A nanobody against a thiol-disulfide isomerase

The surface covered by this nanobody was a helical stretch and its neighbouring loops on a thiol-disulfide isomerase from the FCB group of bacteria, a mix of aromatic, polar and charged side chains. All structures and binding outcomes described here were computed, not measured.

Target sequence: MVLFFSVSLLGCKSTSDNLSWKENLDEALKTAQLENKTVLVNFTGSDWCIWCKRLNEEVFSKPEFAEYAEKNLVLVKIDFPREKEQTQETKFYNQQLAAQYKIEGYPTIVLLRKDGSQLGVTGYQEGGATSYVQHLQSFK

Starting nanobody: QVQLVESGGGLVQAGGSLRLSCAASGSLSSYNSMGWYRQAPGKQRELVAAIFNNGETGYADSVKGRFTLSRDNAKNTVYLQMNSLKPEDTAVYYCNVLDNRFYWGQGTQVTVSS

Here is the predicted structure of the unmutated complex.
């Protein structure tokens, strides 16, 4: 009998692996209108930004965030990597969005209403996923 | 902290050329991109041209074929060669460096007369 126990060890990853992070804001806004959701735009440096990595580890990777996001958010990741490859078109698109939203540092989280208007701007917060979800809800 | 020193703006007739320069004070290995943005009166600031840390360049559609961005890594300087200038290119041009955050120059005026 073949043992598949090694596959079960990967099951320690949270349900956040089921979250879909879009890379295009226009697509996200269309989805948000259809599903009556808020758009969360994560301006991040995935392979170098220490506070971005902490936000991912402490919040975005946690089931408490996944549960909230599945019901309430359309997620967009706008990444500025140093080593990971991106197309030239993606690099240019991401920098133009950062200019549009006047992003000065990382991580920057922009919350948008489904009509594209800005609901709020935030960043890393201590306290873990449950606390961060409450923080996001305070921008109503 | 990155300091940016811009030069090369001015007044030029339509069809003419200008070359903008921007020298950055920081280490080349510390930034993700360098480039130029512009802002015309009453408009949003837009990315005109950028050179990324891997040497690839990107351009706004409105300037493709007319503007050329280049980089001198030894001097931490980018150049924007602007040819076939149009009145629509009139704006304040800002040098920008992306590192651990965005750094901006003070801007240089480019005015293209008809």
């Amino acid at each position: 009998m073949v043992l598949f126990f090694s596959v079960s060890l990967l099951g320690c990853k949270s349900t956040s692996d089921n979250l879909s992070w879009k890379e295009n804001l226009d697509e996200a806004l269309k989805t948000a209108q259809l599903e009556n959701k808020t758009v969360l735009v994560n301006f991040t440096g995935s392979d170098w930004c220490i506070w971005c990595k902490r936000l991912n580890e402490e919040v975005f990777s946690k089931p408490e965030f996944a549960e909230y996001a599945e019901k309430n958010l359309v997620l967009v990741k706008i990444d500025f990597p140093r080593e990971k490859e991106q197309t030239q078109e993606t690099k240019f698109y991401n920098q133009q969005l950062a200019a549009q939203y006047k992003i000065e540092g990382y991580p920057t989280i922009v919350l948008l209403r489904k009509d594209g208007s800005q609901l709020g701007v935030t960043g890393y917060q201590e306290g873990g996923a449950t606390s961060y979800v409450q923080h996001l809800q305070s921008f109503k | 902290q990155v300091q940016l020193v811009e030069s090369g703006g001015g007044l030029v007739q339509a069809g003419g050329s200008l070359r903008l320069s921007c020298a950055a004070s920081g280490s080349l290995s510390s930034y993700n991109s360098m480039g130029w943005y512009r802002q015309a009166p009453g408009k949003q600031r837009e990315l005109v041209a950028a050179i990324f840390n891997n040497g690839e360049t990107g351009y706004a559609d409105s300037v493709k074929g007319r503007f050329t961005l280049s980089r001198d890594n030894a001097k931490n300087t980018v150049y924007l060669q602007m040819n076939s200038l149009k009145p629509e290119d009139t704006a304040v041009y800002y040098c920008n460096v992306l590192d651990n955050r965005f750094y901006w120059g003070q801007g240089t005026q480019v005015t293209v007369s008809s």

Numbering runs sequentially along each chain, without an antibody scheme. Every swap was made in the nanobody, and each mutant was compared with its parent, the best design up to that point.

The model suggested that asparagine 53 to serine with aspartate 99 to threonine left affinity about where it was. In CDR2, Asn53 had hydrogen-bonded to the backbone of the target's Arg82, and in CDR3, Asp99 had formed a salt bridge with that arginine. Neither replacement kept its bond, so both seemed dispensable, though new packing of the binder's Leu98 on the target's Gln95 may have compensated. The parent stayed.

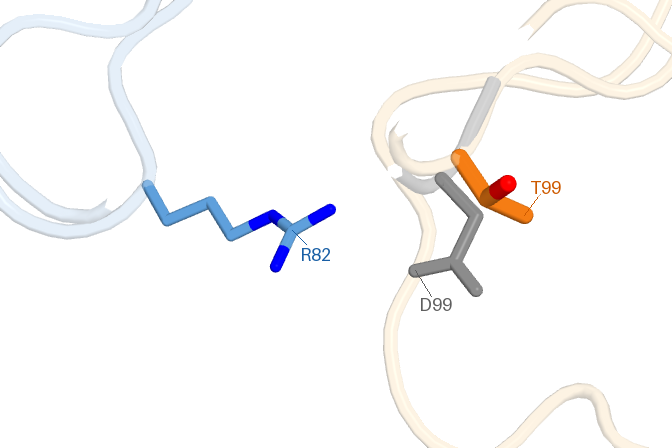
Aspartate 99 to threonine beside the target's Arg82, with the old side chain gray, the new one orange and target residues blue. In every panel, a dashed line is a polar contact in that particular model; the description keeps to bonds found in a majority of the models.

For phenylalanine 52 to tyrosine, predicted binding was essentially unchanged. This CDR2 ring had packed against Lys91 and Phe92 of the target helix. Tyrosine kept the Lys91 contact and hydrogen-bonded to the target's Gln95 and Phe92 backbone, but the binder's framework Tyr37 lost its bonds to Gln95. The gains and losses probably cancelled, and Phe52 was retained.

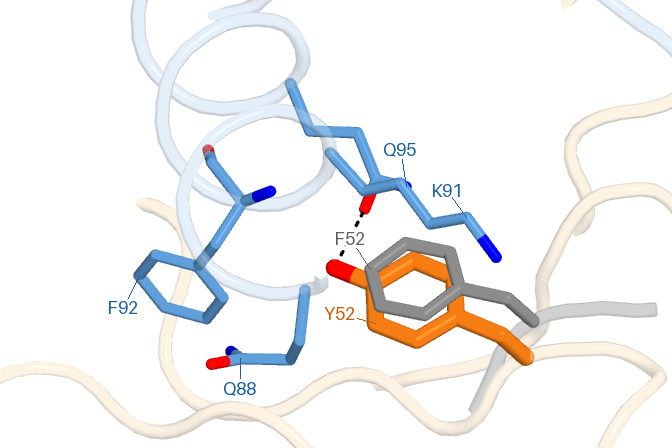
Phenylalanine 52 to tyrosine with the target's Gln88, Lys91, Phe92 and Gln95.

In this model, phenylalanine 52 to isoleucine with aspartate 99 to arginine made the nanobody far worse at binding, and no reliable pose emerged. The swaps removed the ring from the helix and put a positive charge where Asp99 had paired with the target's Arg82. Either could have been responsible.

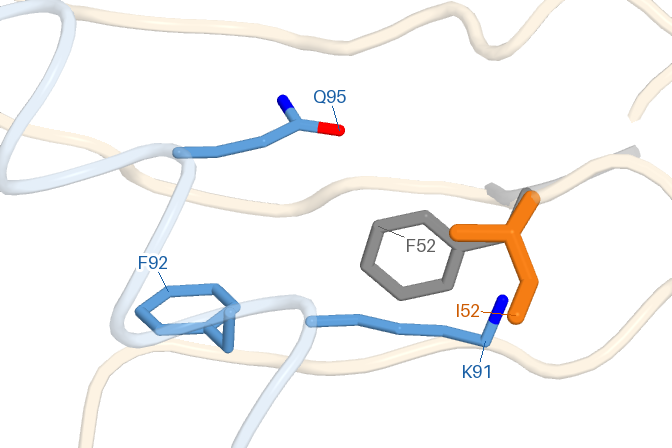
Phenylalanine 52 to isoleucine, laid onto the parent's pose, with the target's Lys91, Phe92 and Gln95.

Phenylalanine 52 to threonine with asparagine 54 to isoleucine was predicted to be highly detrimental. The mutant could not be placed with confidence. The binder's Asn54 had only grazed the target's Lys91, so the likelier cause was that a small threonine could not replace the ring's broad packing.

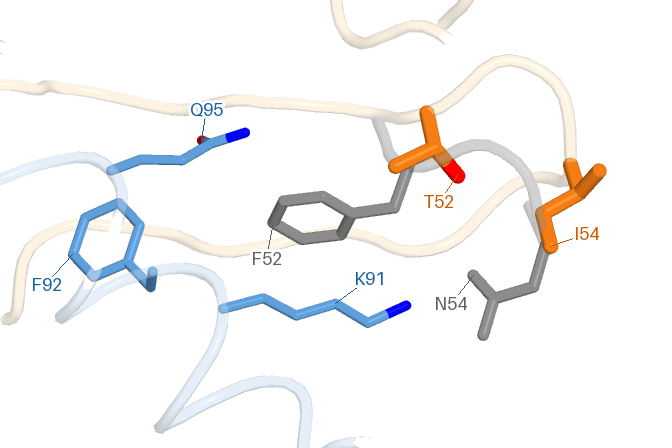
Phenylalanine 52 to threonine and asparagine 54 to isoleucine with the target's Lys91, Phe92 and Gln95.

With glycine 58 to lysine, the modelled complex seemed much more loosely bound. This CDR2 glycine had barely reached the target's Gln88 and Phe92, whereas lysine packed on both and formed a salt bridge with Glu89. However, the binder's Tyr37 and Leu47 lost hydrogen bonds to the target's Gln95 and Gln96, respectively. The added bulk may have shifted the framework on the helix, at a cost the new contacts did not repay.

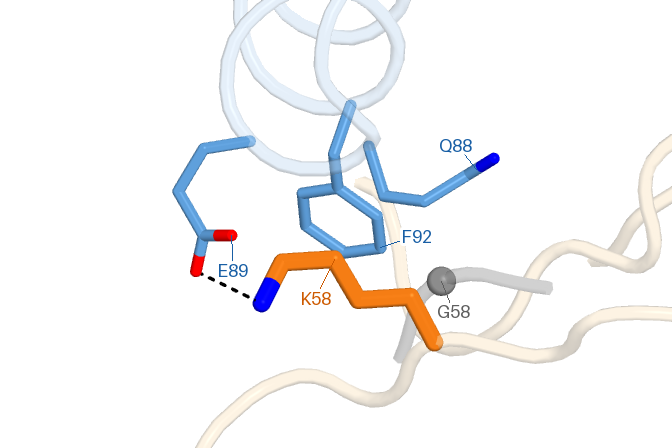
Glycine 58 to lysine with the target's Gln88, Glu89 and Phe92.

The mutant combining phenylalanine 52 to isoleucine and phenylalanine 102 to tyrosine was predicted to bind far worse, with no dependable pose. In CDR3, Phe102 had nestled among the target's Phe80, Ala98, Ile103 and Tyr106. A hydroxyl might sit poorly in that hydrophobic patch, but the simultaneous loss of the binder's Phe52 left this unresolved.

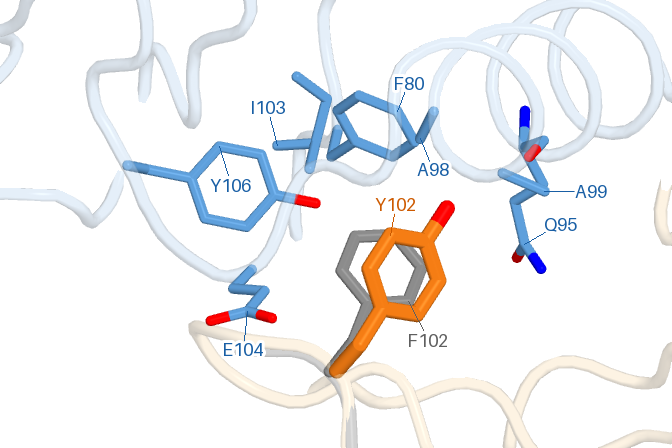
Phenylalanine 102 to tyrosine, laid onto the parent's pose, with the target's Phe80, Gln95, Ala98, Ala99, Ile103, Glu104 and Tyr106.

The model suggested that asparagine 54 to leucine left affinity roughly as before. Like asparagine, leucine only brushed the target's Lys91. The binder's Asn53 and Glu56 gained polar contacts with that lysine, to no net benefit, and the swap was not kept. Tolerance of a hydrophobic residue here strengthened the suspicion that the earlier threonine and isoleucine mutant had suffered from losing Phe52.

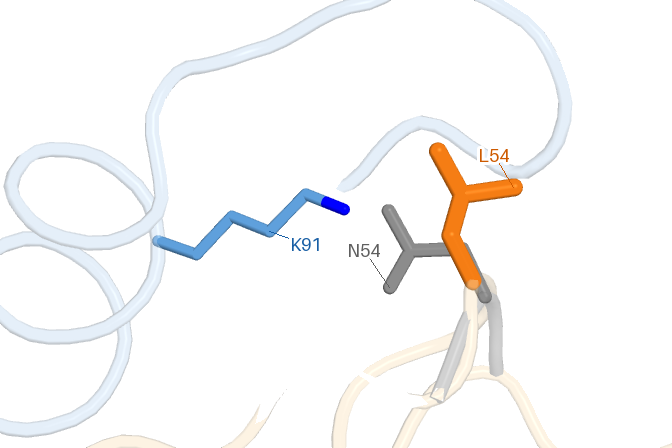
Asparagine 54 to leucine beside the target's Lys91.

For threonine 57 to isoleucine with asparagine 100 to proline, predicted binding improved. In CDR3, Pro100 kept asparagine's packing on the target's Trp48 and added a backbone hydrogen bond to Tyr106. In CDR2, Ile57 lost threonine's backbone bond to the target's Gln88. The binder's Asn96 and Leu98 gained contacts with the target's Gln95, while the salt bridge from Asp99 disappeared. Proline may have stiffened the loop in a useful shape, although neither swap was tested alone. This mutant became the parent.

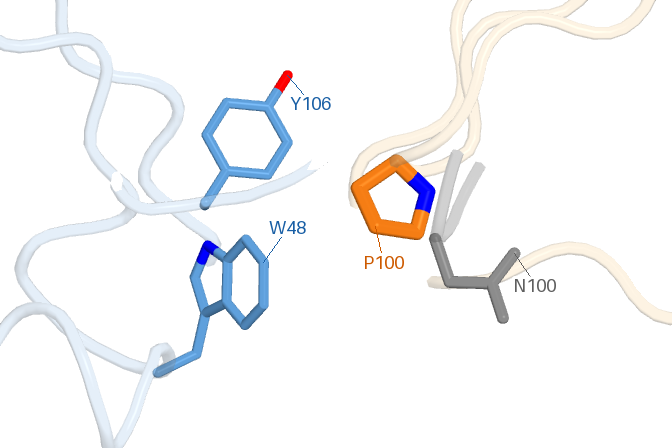
Asparagine 100 to proline, with the old binder laid onto the new pose, beside the target's Trp48 and Tyr106.

In this model, phenylalanine 52 to isoleucine with glycine 58 to aspartate left the nanobody much worse at binding, without a trustworthy pose. Phe52 had been resting on the target's Gln88, Lys91 and Phe92. Besides removing that ring, the mutant put a negative charge near the target's Glu89, and either change could have unsettled the helix contact.

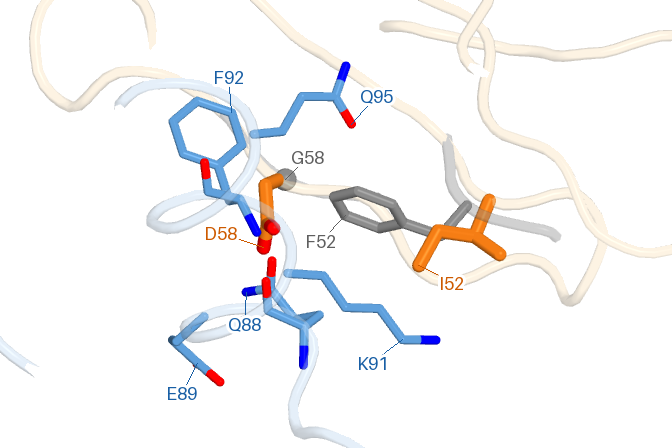
Phenylalanine 52 to isoleucine and glycine 58 to aspartate, laid onto the parent's pose, with the target's Gln88, Glu89, Lys91, Phe92 and Gln95.

Tyrosine 31 to isoleucine with phenylalanine 52 to isoleucine was expected to harm binding severely. Again, no convincing pose was found. In CDR1, Tyr31 had only skimmed the target's Phe80, Pro81 and Arg82, so suspicion fell mainly on the missing ring at 52.

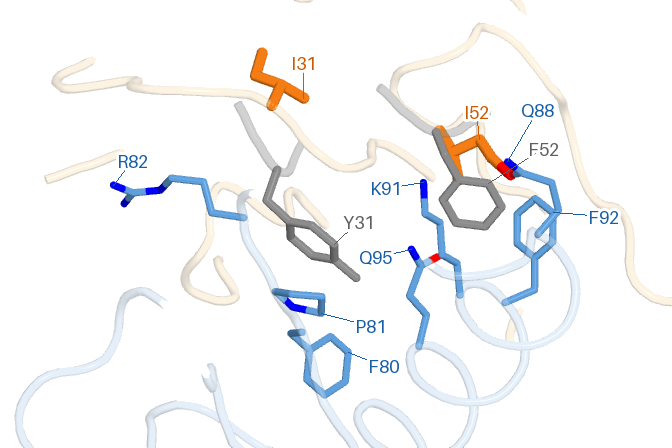
Tyrosine 31 and phenylalanine 52, each swapped to isoleucine, with the target's Phe80, Pro81, Arg82, Gln88, Lys91, Phe92 and Gln95.

With serine 33 to aspartate, the modelled complex seemed more tightly bound. Both residues at this CDR1 position hydrogen-bonded to the target's Gln95, but a carboxylate may have been the stronger partner for the glutamine amide. The binder's Tyr31 also gained a hydrogen bond to the target's Glu83 and its Trp104 settled on the target's Ala99, while its Asn96 let go of Gln95. Asp33 was carried forward.

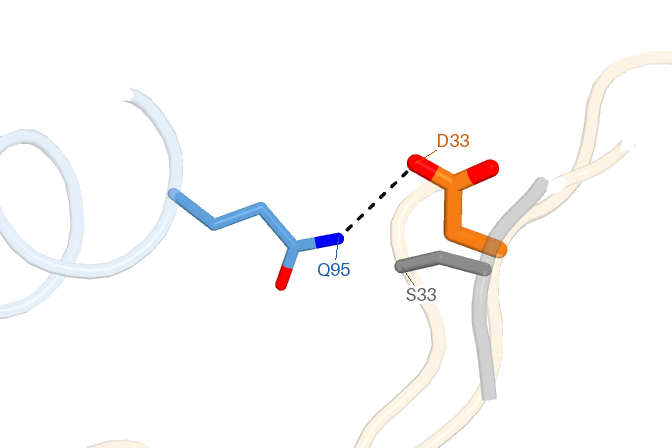
Serine 33 to aspartate beside the target's Gln95.

The serine 30 to glutamate mutant was predicted to bind about as well as its parent. Neither side chain at this CDR1 position made lasting contact with the target, so the new charge probably faced solvent. Serine stayed.

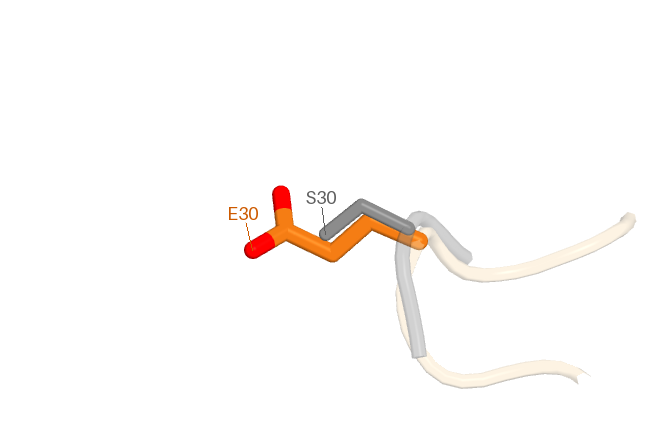
Serine 30 to glutamate, with no target residue close enough to be drawn.

The model suggested that phenylalanine 52 to isoleucine with proline 100 to serine lowered affinity sharply, leaving the pose uncertain. The swaps removed both the ring on the target's Lys91 and Phe92 and the proline against its Trp48. Every mutant with isoleucine at 52 had fared this way, whatever the accompanying swap, which implied a need for an aromatic side chain there.

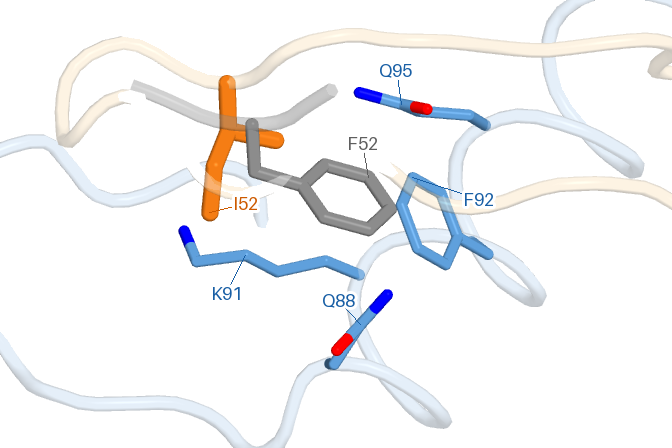
Phenylalanine 52 to isoleucine with the target's Gln88, Lys91, Phe92 and Gln95.

For glycine 58 to isoleucine with proline 100 to asparagine, predicted binding deteriorated. Ile58 packed on the target's Gln88, Lys91 and Phe92, but the binder's Asp33 lost its bond to the target's Gln95. Asn100 still touched the target's Trp48, and exchanged the backbone bond to Tyr106 for a hydrogen bond to Arg82. As with lysine, bulk at 58 coincided with a lost bond to Gln95, though giving up proline may also have mattered. The parent stayed.

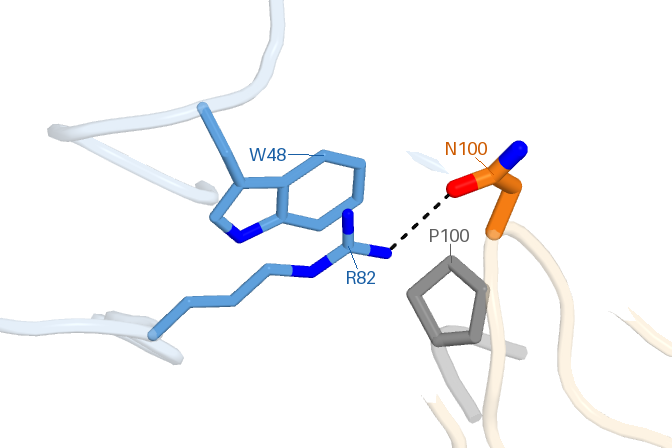
Proline 100 to asparagine beside the target's Trp48 and Arg82.

In this model, asparagine 32 to arginine with leucine 98 to phenylalanine made the nanobody better at binding. Position 32 in CDR1 had no persistent target contact before or after. In CDR3, Phe98 packed on the target's Phe80 and Gln95 as leucine had, and the binder's Pro100 now reached Phe80 too, although Tyr37 and Trp104 gave up some contact with the helix. The larger ring plausibly filled this aromatic corner better, but a contribution from arginine could not be excluded. Both swaps were kept.

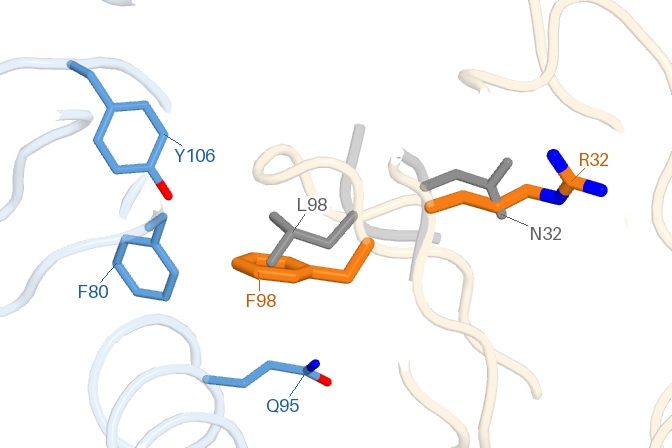
Leucine 98 to phenylalanine and asparagine 32 to arginine with the target's Phe80, Gln95 and Tyr106.

That mutant was the best design overall, with a confidently modelled interface and far better predicted binding than the start. It carried Arg32, Asp33, Ile57, Phe98 and Pro100.

Final nanobody: QVQLVESGGGLVQAGGSLRLSCAASGSLSSYRDMGWYRQAPGKQRELVAAIFNNGEIGYADSVKGRFTLSRDNAKNTVYLQMNSLKPEDTAVYYCNVFDPRFYWGQGTQVTVSS

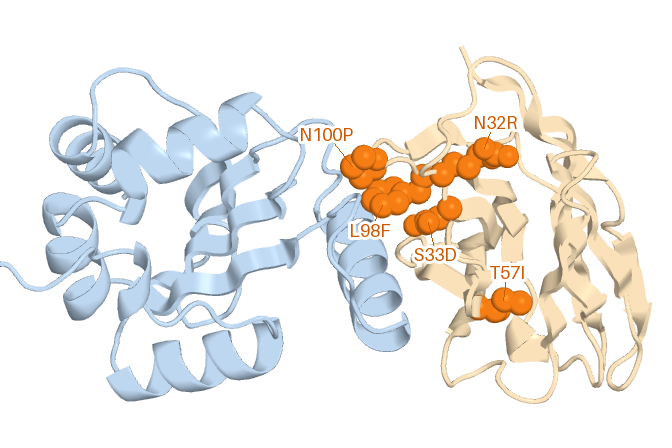
The final complex, with the target pale blue, the binder pale orange and side chains that differ from the start as orange spheres.

On the target's helix, the predictions favored an aromatic ring at binder position 52 against Lys91 and Phe92, hydrogen bonds to Gln95 from the binder's Asp33 and Tyr37, and hydrophobic packing from its Leu47 and Phe102, all present in the final design. At the target's Trp48, Phe80 and Tyr106, they favored designs with phenylalanine at 98 and proline at 100, though each arrived with a companion swap. Binder positions 30 and 54 seemed tolerant, and a salt bridge to the target's Arg82 seemed optional. The predictions argued against isoleucine or threonine at 52, against replacing the binder's Gly58, and against new contacts at the edge of the site that came at the expense of the hold on the target's Gln95.